Q: The target is a four helix bundle protein from Bacteroidota: MERDLKGRTKKFALSIINLVELLPNTISGRAIANQLIRCGTSVAANYRAATRSRSDKEFVAKIGIVIEEADESEFWLEMIQEKGWFDVSLLKQEANELIAIFVSIVKKMKLK

The starting antibody Fv, numbered sequentially along each chain, is: VH: QVQLVQSGAEVKKPGSSVKVSCKASGGTLTKYFVHWVRQAPGQGLEYLGYILFKEDYSNYNEKFKGRVTITADKSTSTAYMELSSLRSEDTAVYYCARSGNITMNGKDDYWGQGTMVTVSS VL: DVVMTQSPLSLPVTLGQPASISCRSSQSLEFFFGLNLLYWFQQRPGQSPRRLIYKASNRDSGVPDRFSGSGSGTDFTLKISRVEAEDVGVYYCMQAMKKPLTFGQGTKLEIK

The predicted pose of the binder on its target:
């Protein structure tokens, strides 16, 4: 379960990196690429940091950041889809699934 | 029915330039990428670059940097590819292709009929 | 650049018999779980190329079901279950994972 999320968030981040390299270098393309690469890679980086938390409180706080970055990633992916540059429907769905997973983890931790 | 009609065959001397046109009829280029691909006689396909027609933004295969220019004329629904400093190795059929996305894998993808460019002294 | 290597380069086939064309890439074409940015084109004699298969395994509109694509990662296959006279031509794989888009060398299918 945990190993799956580490690999899963890493693959999400790598997919975002590949995607931004393909976008048009227009004013809007650069703006979206810059925002998306930051938040999309931060999903993986912050989840990795969360796995090294020293307390449940620290873990929950870091997962909160992961949720925020995944939500922002979904927004920029929606913008790319609306522009018609690339079909990101599966990547957008993955962002949604990651959000749902991490929200569930936070709820479970808070009930302890 | 959408058709991409390319300009006619051309014979050019080394060192000169060629400009191939690609005009949409029965449709539009406005919401599309126009890709350019060439095929030397008896050889495979080689990608040159694209233009995002509405945004007038072009991106090129690095191999052709400085020699290829891809442009759009929105008033005539025509894309152009210009290749300068021609060499005999540039002898090829040049194709344009309309696509709904940057990966040549979109809705309503169409190819032009090809334009033979012959470079000889 | 991503190098695409096709095998065989020449494929003589008896009418009604199956045909199989291999395409190997120098890098993984997996963009996202199960999504490979690999495409097959057909070029009939004297004609422009036509897309047959998109995203490794999906037939384009109007492509007969005797054509099928499979594979993932770096290894892909185009199969024709029963070759017909109209299938004569050159078949190209193309990758769209990294700029620039690159094609295989082509496989010339002929009826023997």
């Amino acid at each position: 379960m945990e190993r799956d999320l580490k690999g899963r968030t890493k693959k999400f981040a790598l997919s975002i990196i590949n995607l931004v390299e393909l976008l048009p270098n227009t004013i809007s393309g650069r703006a979206i690429a810059n925002q998306l690469i930051r938040c999309g890679t931060s999903v993986a980086a912050n989840y990795r940091a969360a796995t090294r938390s020293r307390s449940d409180k620290e873990f929950v706080a870091k997962i909160g950041i992961v949720i925020e970055e995944a939500d922002e990633s979904e927004f920029w992916l929606e913008m790319i889809q609306e522009k018609g540059w690339f079909d990101v429907s599966l990547l957008k769905q993955e962002a949604n699934e990651l959000i749902a997973i991490f929200v569930s983890i936070v709820k479970k931790m808070k009930l302890k | 029915q959408v058709q991409l009609v390319q300009s006619g065959a051309e014979v050019k001397k080394p060192g000169s330039s060629v400009k191939v046109s690609c005009k949409a009829s029965g449709g539009t280029l406005t919401k599309y990428f126009v890709h350019w691909v060439r095929q030397a006689p008896g050889q495979g396909l080689e990608y040159l670059g694209y233009i995002l027609f509405k945004e007038d933004y072009s991106n090129y295969n690095e191999k052709f940097k400085g020699r290829v220019t891809i442009t759009a004329d929105k008033s005539t629904s025509t894309a152009y590819m210009e290749l300068s400093s021609l060499r005999s190795e540039d002898t090829a059929v040049y194709y344009c292709a309309r696509s709904g996305n940057i990966t040549m894998n979109g809705k309503d993808d169409y190819w032009g009929q090809g334009t033979m460019v012959t470079v000889s002294s | 650049d991503v190098v695409m290597t096709q095998s065989p380069l020449s494929l003589p086939v008896t009418l009604g018999q199956p045909a199989s064309i291999s395409c190997r890439s120098s890098q993984s074409l997996e963009f996202f779980f199960g999504l490979n940015l690999l495409y097959w084109f057909q070029q009939r004699p004297g004609q422009s190329p036509r897309r047959l298969i998109y995203k490794a395994s999906n037939r384009d509109s109007g492509v007969p079901d005797r054509f099928s694509g499979s594979g993932s990662g770096t290894d892909f296959t185009l199969k024709i279950s029963r070759v017909e006279a109209e299938d004569v031509g050159v078949y190209y794989c193309m990758q769209a994972m990294k700029k620039p888009l690159t094609f295989g060398q082509g496989t010339k299918l002929e009826i023997k």

A: Every structure and every change in binding discussed here is a computed prediction, not a measurement.

Q: What does VH Y32S, in CDR-H1, do to the starting design?

A: It is predicted to be harmless, though it brings no gain. Neither the tyrosine nor the serine keeps a lasting contact with the target, which probably explains why the aromatic ring can go at no apparent cost. The starting design remains the incumbent, the best so far.

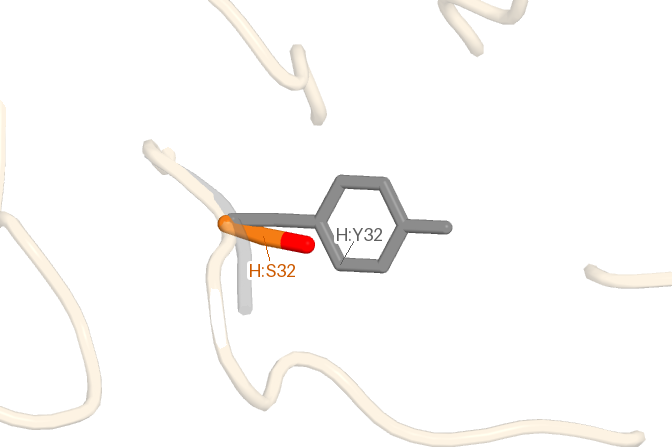
VH Y32S has no target residue near enough to draw; in the close-ups, the old side chain is gray, the new one orange and target residues blue. Only one of the repeated predictions is pictured each time, with dashes for its possible hydrogen bonds; some don't hold up in repeat predictions, and the text doesn't count them.

Q: How does VH T103L, in CDR-H3, fare?

A: The modelled interface deteriorates sharply. The threonine rests against F86, in a loop of the target, whereas with leucine the antibody cannot be placed reliably, so there are no new contacts to read. Leucine might seem a natural partner for phenylalanine, but it is longer than threonine and lacks its hydroxyl, and it may not fit the same space. The threonine stays.

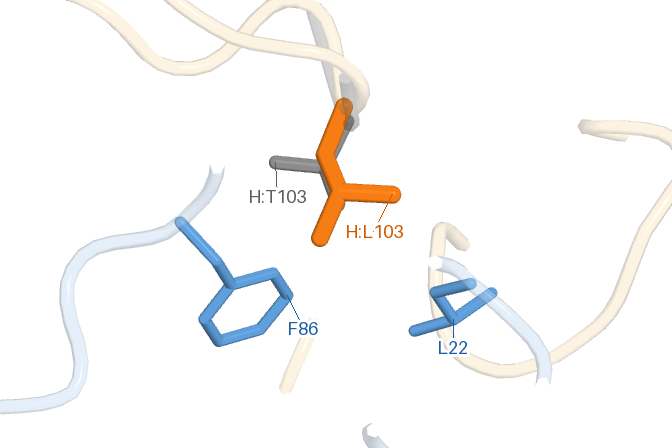
VH T103L is shown with target L22 and F86.

Q: What about a tryptophan in CDR-L1, with VL L37W?

A: That is predicted to be very harmful. The leucine also touches target F86, and the tryptophan design yields no trustworthy binding arrangement. A plausible reading is that the broad, rigid indole crowds a spot where leucine fits. The incumbent is unchanged.

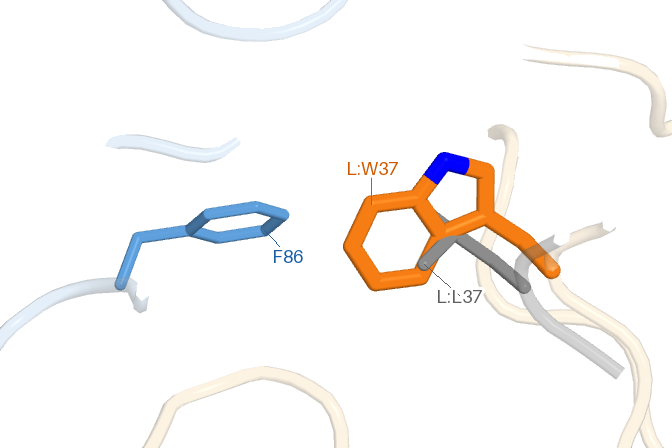
VL L37W is shown with target F86.

Q: VL E30I trades a charge for a hydrophobic side chain in the same loop. What follows?

A: The modelled interface holds about level. The glutamate only grazes target K11, and the isoleucine finds no regular partner. Although glutamate and lysine carry opposite charges, so marginal an encounter seems to contribute little. The mutation is not kept.

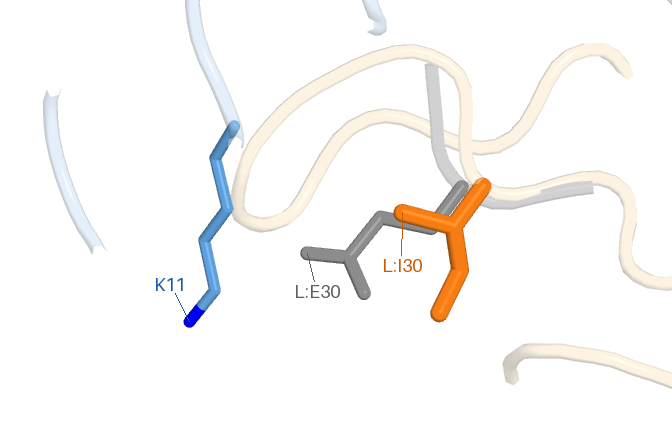
VL E30I is shown with target K11.

Q: And VL F33P, which puts a proline into CDR-L1?

A: It is predicted to be helpful. The phenylalanine lies against target R8 and K11, while the proline keeps only the K11 contact, and VH E55 also stops leaning on target T26. These losses do not explain the gain. Proline restricts the backbone, so it may hold the loop in a shape that suits its neighbours, VL F31 and F32. This design becomes the incumbent.

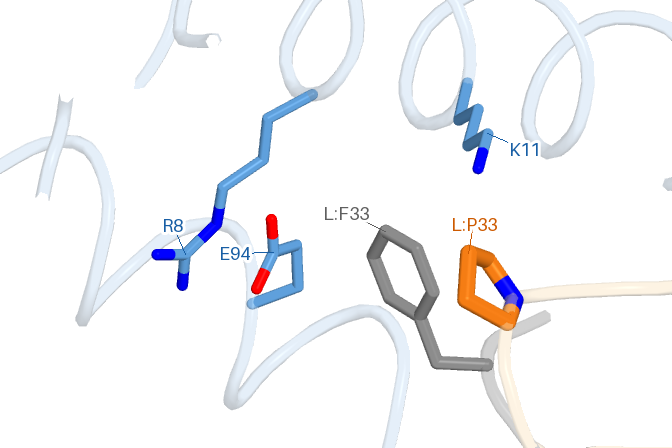
VL F33P is shown with target R8, K11 and E94.

Q: With that proline in place, what does VL F32K do next door?

A: It makes the modelled interface deteriorate severely. In the incumbent, the phenylalanine ring lies along L90, L91 and E94 on a target helix; with lysine, no dependable complex emerges. Lysine could in principle pair with E94, but it is a poor cover for the leucines, and that hydrophobic contact appears to matter more. The phenylalanine is retained.

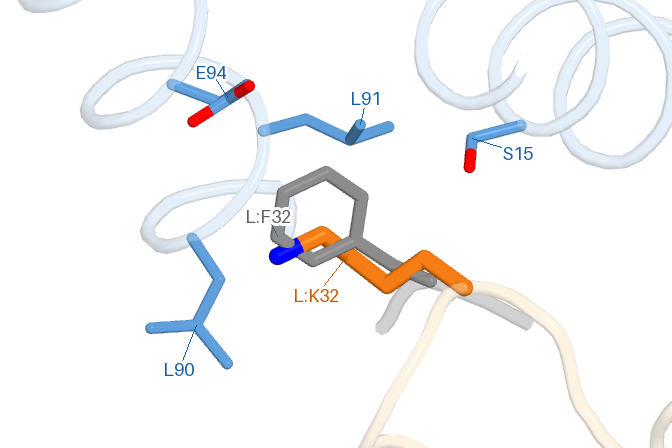
VL F32K is shown with target S15, L90, L91 and E94.

Q: One position earlier, how does VL F31S compare with the incumbent?

A: The mutation is predicted to be strongly harmful. The phenylalanine nestles among target N18, L19, F86 and L91 and makes a backbone hydrogen bond to target S15. Serine preserves the bond but gives up all of that packing. VH E55 regains its contact with target T26 and VL K55 settles against target D87, without making up the difference. The ring seems to fill a largely hydrophobic patch that a small polar side chain cannot, and the mutation is dropped.

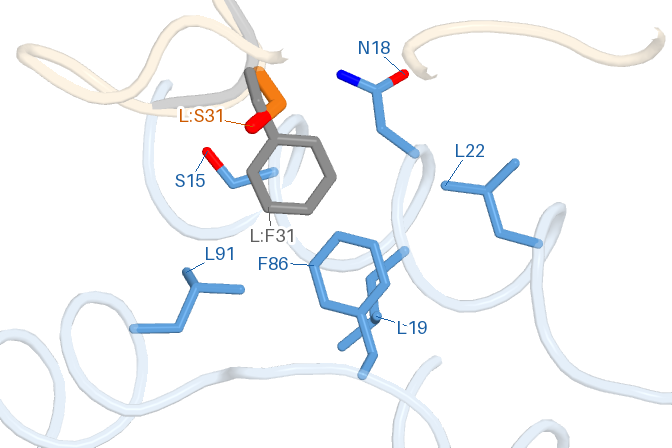
VL F31S is shown with target S15, N18, L19, L22, F86 and L91.

Q: Over in CDR-H2, what is the effect of VH Y57R?

A: The modelled interface deteriorates. The tyrosine stretches across the target loop at P24, N25 and T26 and hydrogen bonds to the backbone of N25. Arginine touches only T26, and the bond is gone. Aromatic rings often sit well against proline, and a flexible, charged chain probably cannot reproduce that fit. The incumbent keeps its tyrosine.

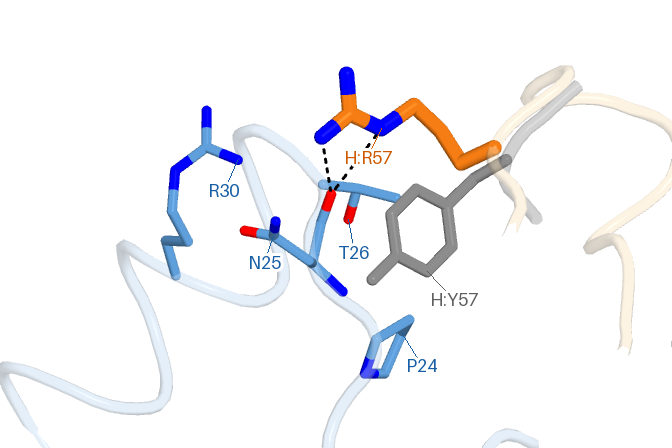
VH Y57R is shown with target P24, N25, T26 and R30.

Q: What happens with VL F31G, which removes that side chain altogether?

A: Glycine is predicted to be very harmful here. The ring's contacts with target N18, L19, F86 and L91 vanish, and the backbone hydrogen bond moves from target S15 to N18. VL K99 also loses touch with target L22. As with serine, a backbone bond appears to be no substitute for a side chain that fills the patch. The incumbent stands.

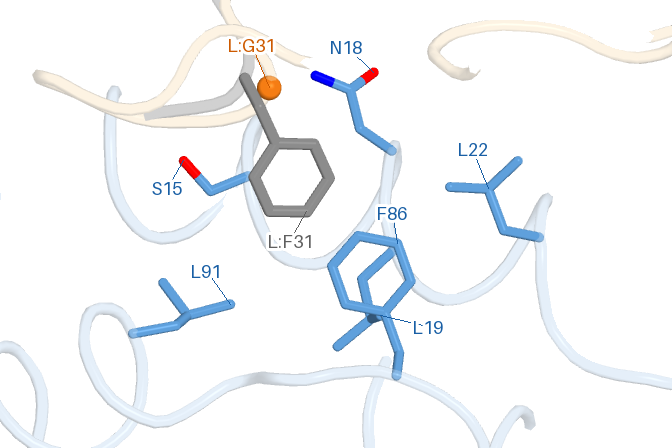
VL F31G is shown with target S15, N18, L19, L22, F86 and L91.

Q: And a glycine in CDR-H3, with VH N105G?

A: The modelled interface improves. Neither asparagine nor glycine engages the target consistently, so the contacts offer no explanation. Glycine allows backbone angles that are hard for other residues, which might help the loop present VH I102 and T103 to the target. The mutation joins VL F33P in the new incumbent.

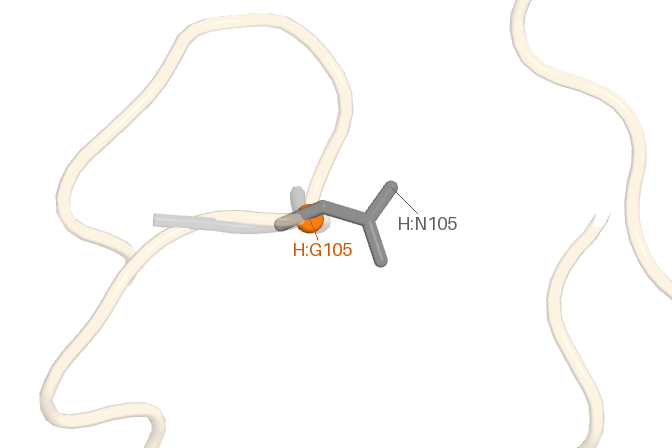
VH N105G is shown, with no target residue near enough to draw.

Q: VL E30D shortens the side chain but keeps its charge. Does that matter?

A: It is predicted to be harmless, with no real benefit either. In this incumbent the glutamate just brushes target N18, and aspartate does the same. Together with the isoleucine design, this suggests a tolerant position at the edge of the interface. The glutamate stays.

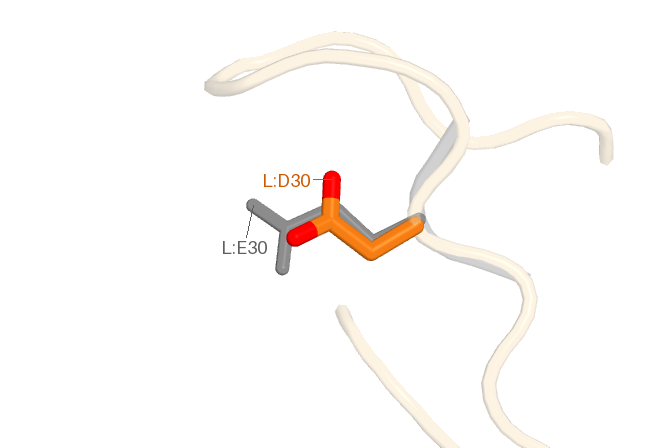
VL E30D is shown, with no target residue within drawing range.

Q: What comes of VH F53M, in CDR-H2?

A: This mutation is predicted to be helpful. Neither residue has a persistent target contact, but there are changes elsewhere: nearby VH E55 now rests against target W85 and hydrogen bonds to it, and VL F31 reaches target L22. The slimmer, more flexible methionine may let the loop, and perhaps the whole Fv, settle more closely. It is carried forward with VL F33P and VH N105G.

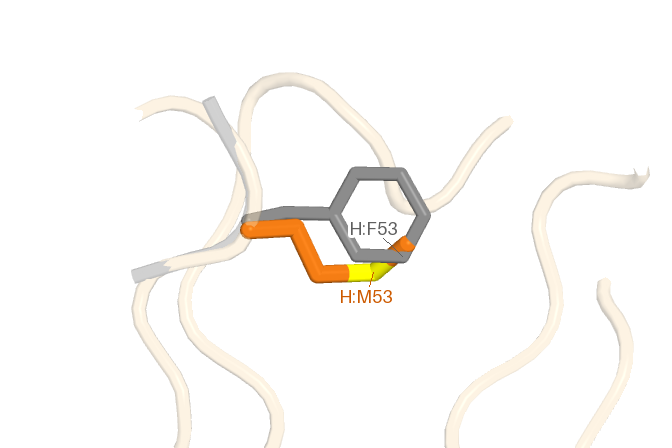
VH F53M is shown, with no target residue close enough to appear.

Q: How does the incumbent respond to VL L37R?

A: Its modelled interface deteriorates. Arginine still meets target F86, as leucine does, but the surroundings rearrange. VH T103 shifts from target F86 to L22, and VH I102 picks up F86, while VL F31 loses target L22 and VL F32 loses target S15. Since tryptophan also fares badly, the likely lesson is that larger side chains here disturb the fit around F86, and arginine adds a charge to a hydrophobic setting. The leucine is kept.

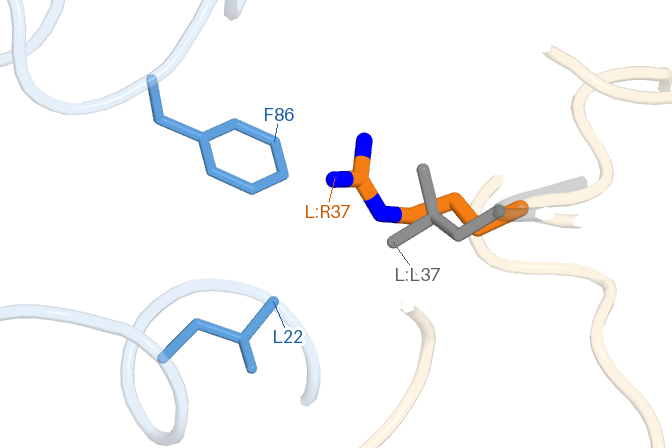
VL L37R is shown with target L22 and F86.

Q: VL F31Y adds a hydroxyl to the ring. What is the result?

A: It is predicted to be harmful. Tyrosine retains the backbone hydrogen bonds to target S15 and N18 and still lies against L19 and F86, but it loses the phenylalanine's packing with N18, L22 and L91. The patch may have no comfortable place for a polar tip, forcing the ring to shift. With serine and glycine, this points to a need for both bulk and nonpolar character, and the phenylalanine remains.

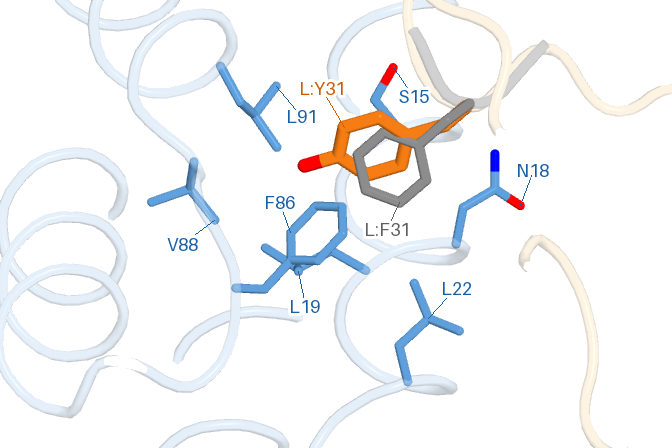
VL F31Y is shown with target S15, N18, L19, L22, F86, V88 and L91.

Q: What about VL F32L, which swaps an aromatic side chain for an aliphatic one?

A: The modelled interface deteriorates. The phenylalanine now spans target S15, L90, L91 and E94, whereas leucine reaches only L90 and L91. Its neighbour VL F31 also loses the backbone hydrogen bond to target N18 and the contact with target L22. Leucine supplies the hydrophobic surface that lysine lacks, but the ring's breadth seems to count as well. The mutation is not adopted.

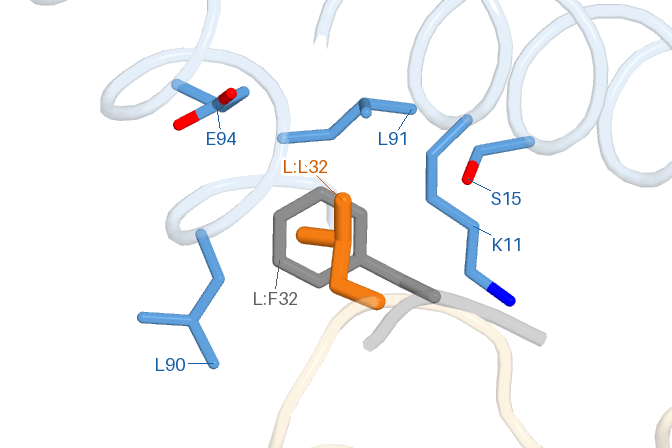
VL F32L is shown with target K11, S15, L90, L91 and E94.

Q: Which design is the best overall?

A: It is VL F33P + VH N105G + VH F53M, whose modelled interface is greatly improved over the start and is predicted with confidence. Its sequence is: VH: QVQLVQSGAEVKKPGSSVKVSCKASGGTLTKYFVHWVRQAPGQGLEYLGYILMKEDYSNYNEKFKGRVTITADKSTSTAYMELSSLRSEDTAVYYCARSGNITMGGKDDYWGQGTMVTVSS VL: DVVMTQSPLSLPVTLGQPASISCRSSQSLEFFPGLNLLYWFQQRPGQSPRRLIYKASNRDSGVPDRFSGSGSGTDFTLKISRVEAEDVGVYYCMQAMKKPLTFGQGTKLEIK

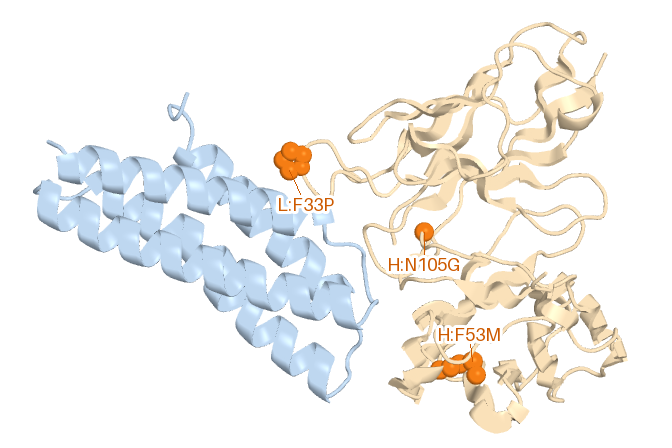
The whole final complex is shown with the target in pale blue, the binder in pale orange and the side chains that differ from the start as orange spheres.

Q: What does this target want from a binder?

A: The predictions favor closely fitted hydrophobic side chains over the patch formed by target L19, L22, F86, L90 and L91. Phenylalanine is preferred at both VL 31 and VL 32, where every smaller, more polar or charged replacement tried does worse. Around target F86, they favor the modest size of VL L37 and VH T103 over anything larger that is tried. On the target loop from P24 to T26, they favor VH Y57, which offers both a flat ring and a hydrogen bond.

The final model also has a backbone hydrogen bond between VH I102 and target W85, VH F33 against that same tryptophan, and salt bridges from VH E55 to target K83 and from VL K55 to target D87, though no design tests their importance.

The predicted gains come from residues beside the main contacts: proline at VL 33, glycine at VH 105 and methionine at VH 53, possibly through loop shape. VH 32 and VL 30 are indifferent to the mutations tried. Overall, the predictions favor keeping the central aromatic contacts, avoiding extra bulk or charge against the hydrophobic patch, and adjusting the neighbouring loop residues.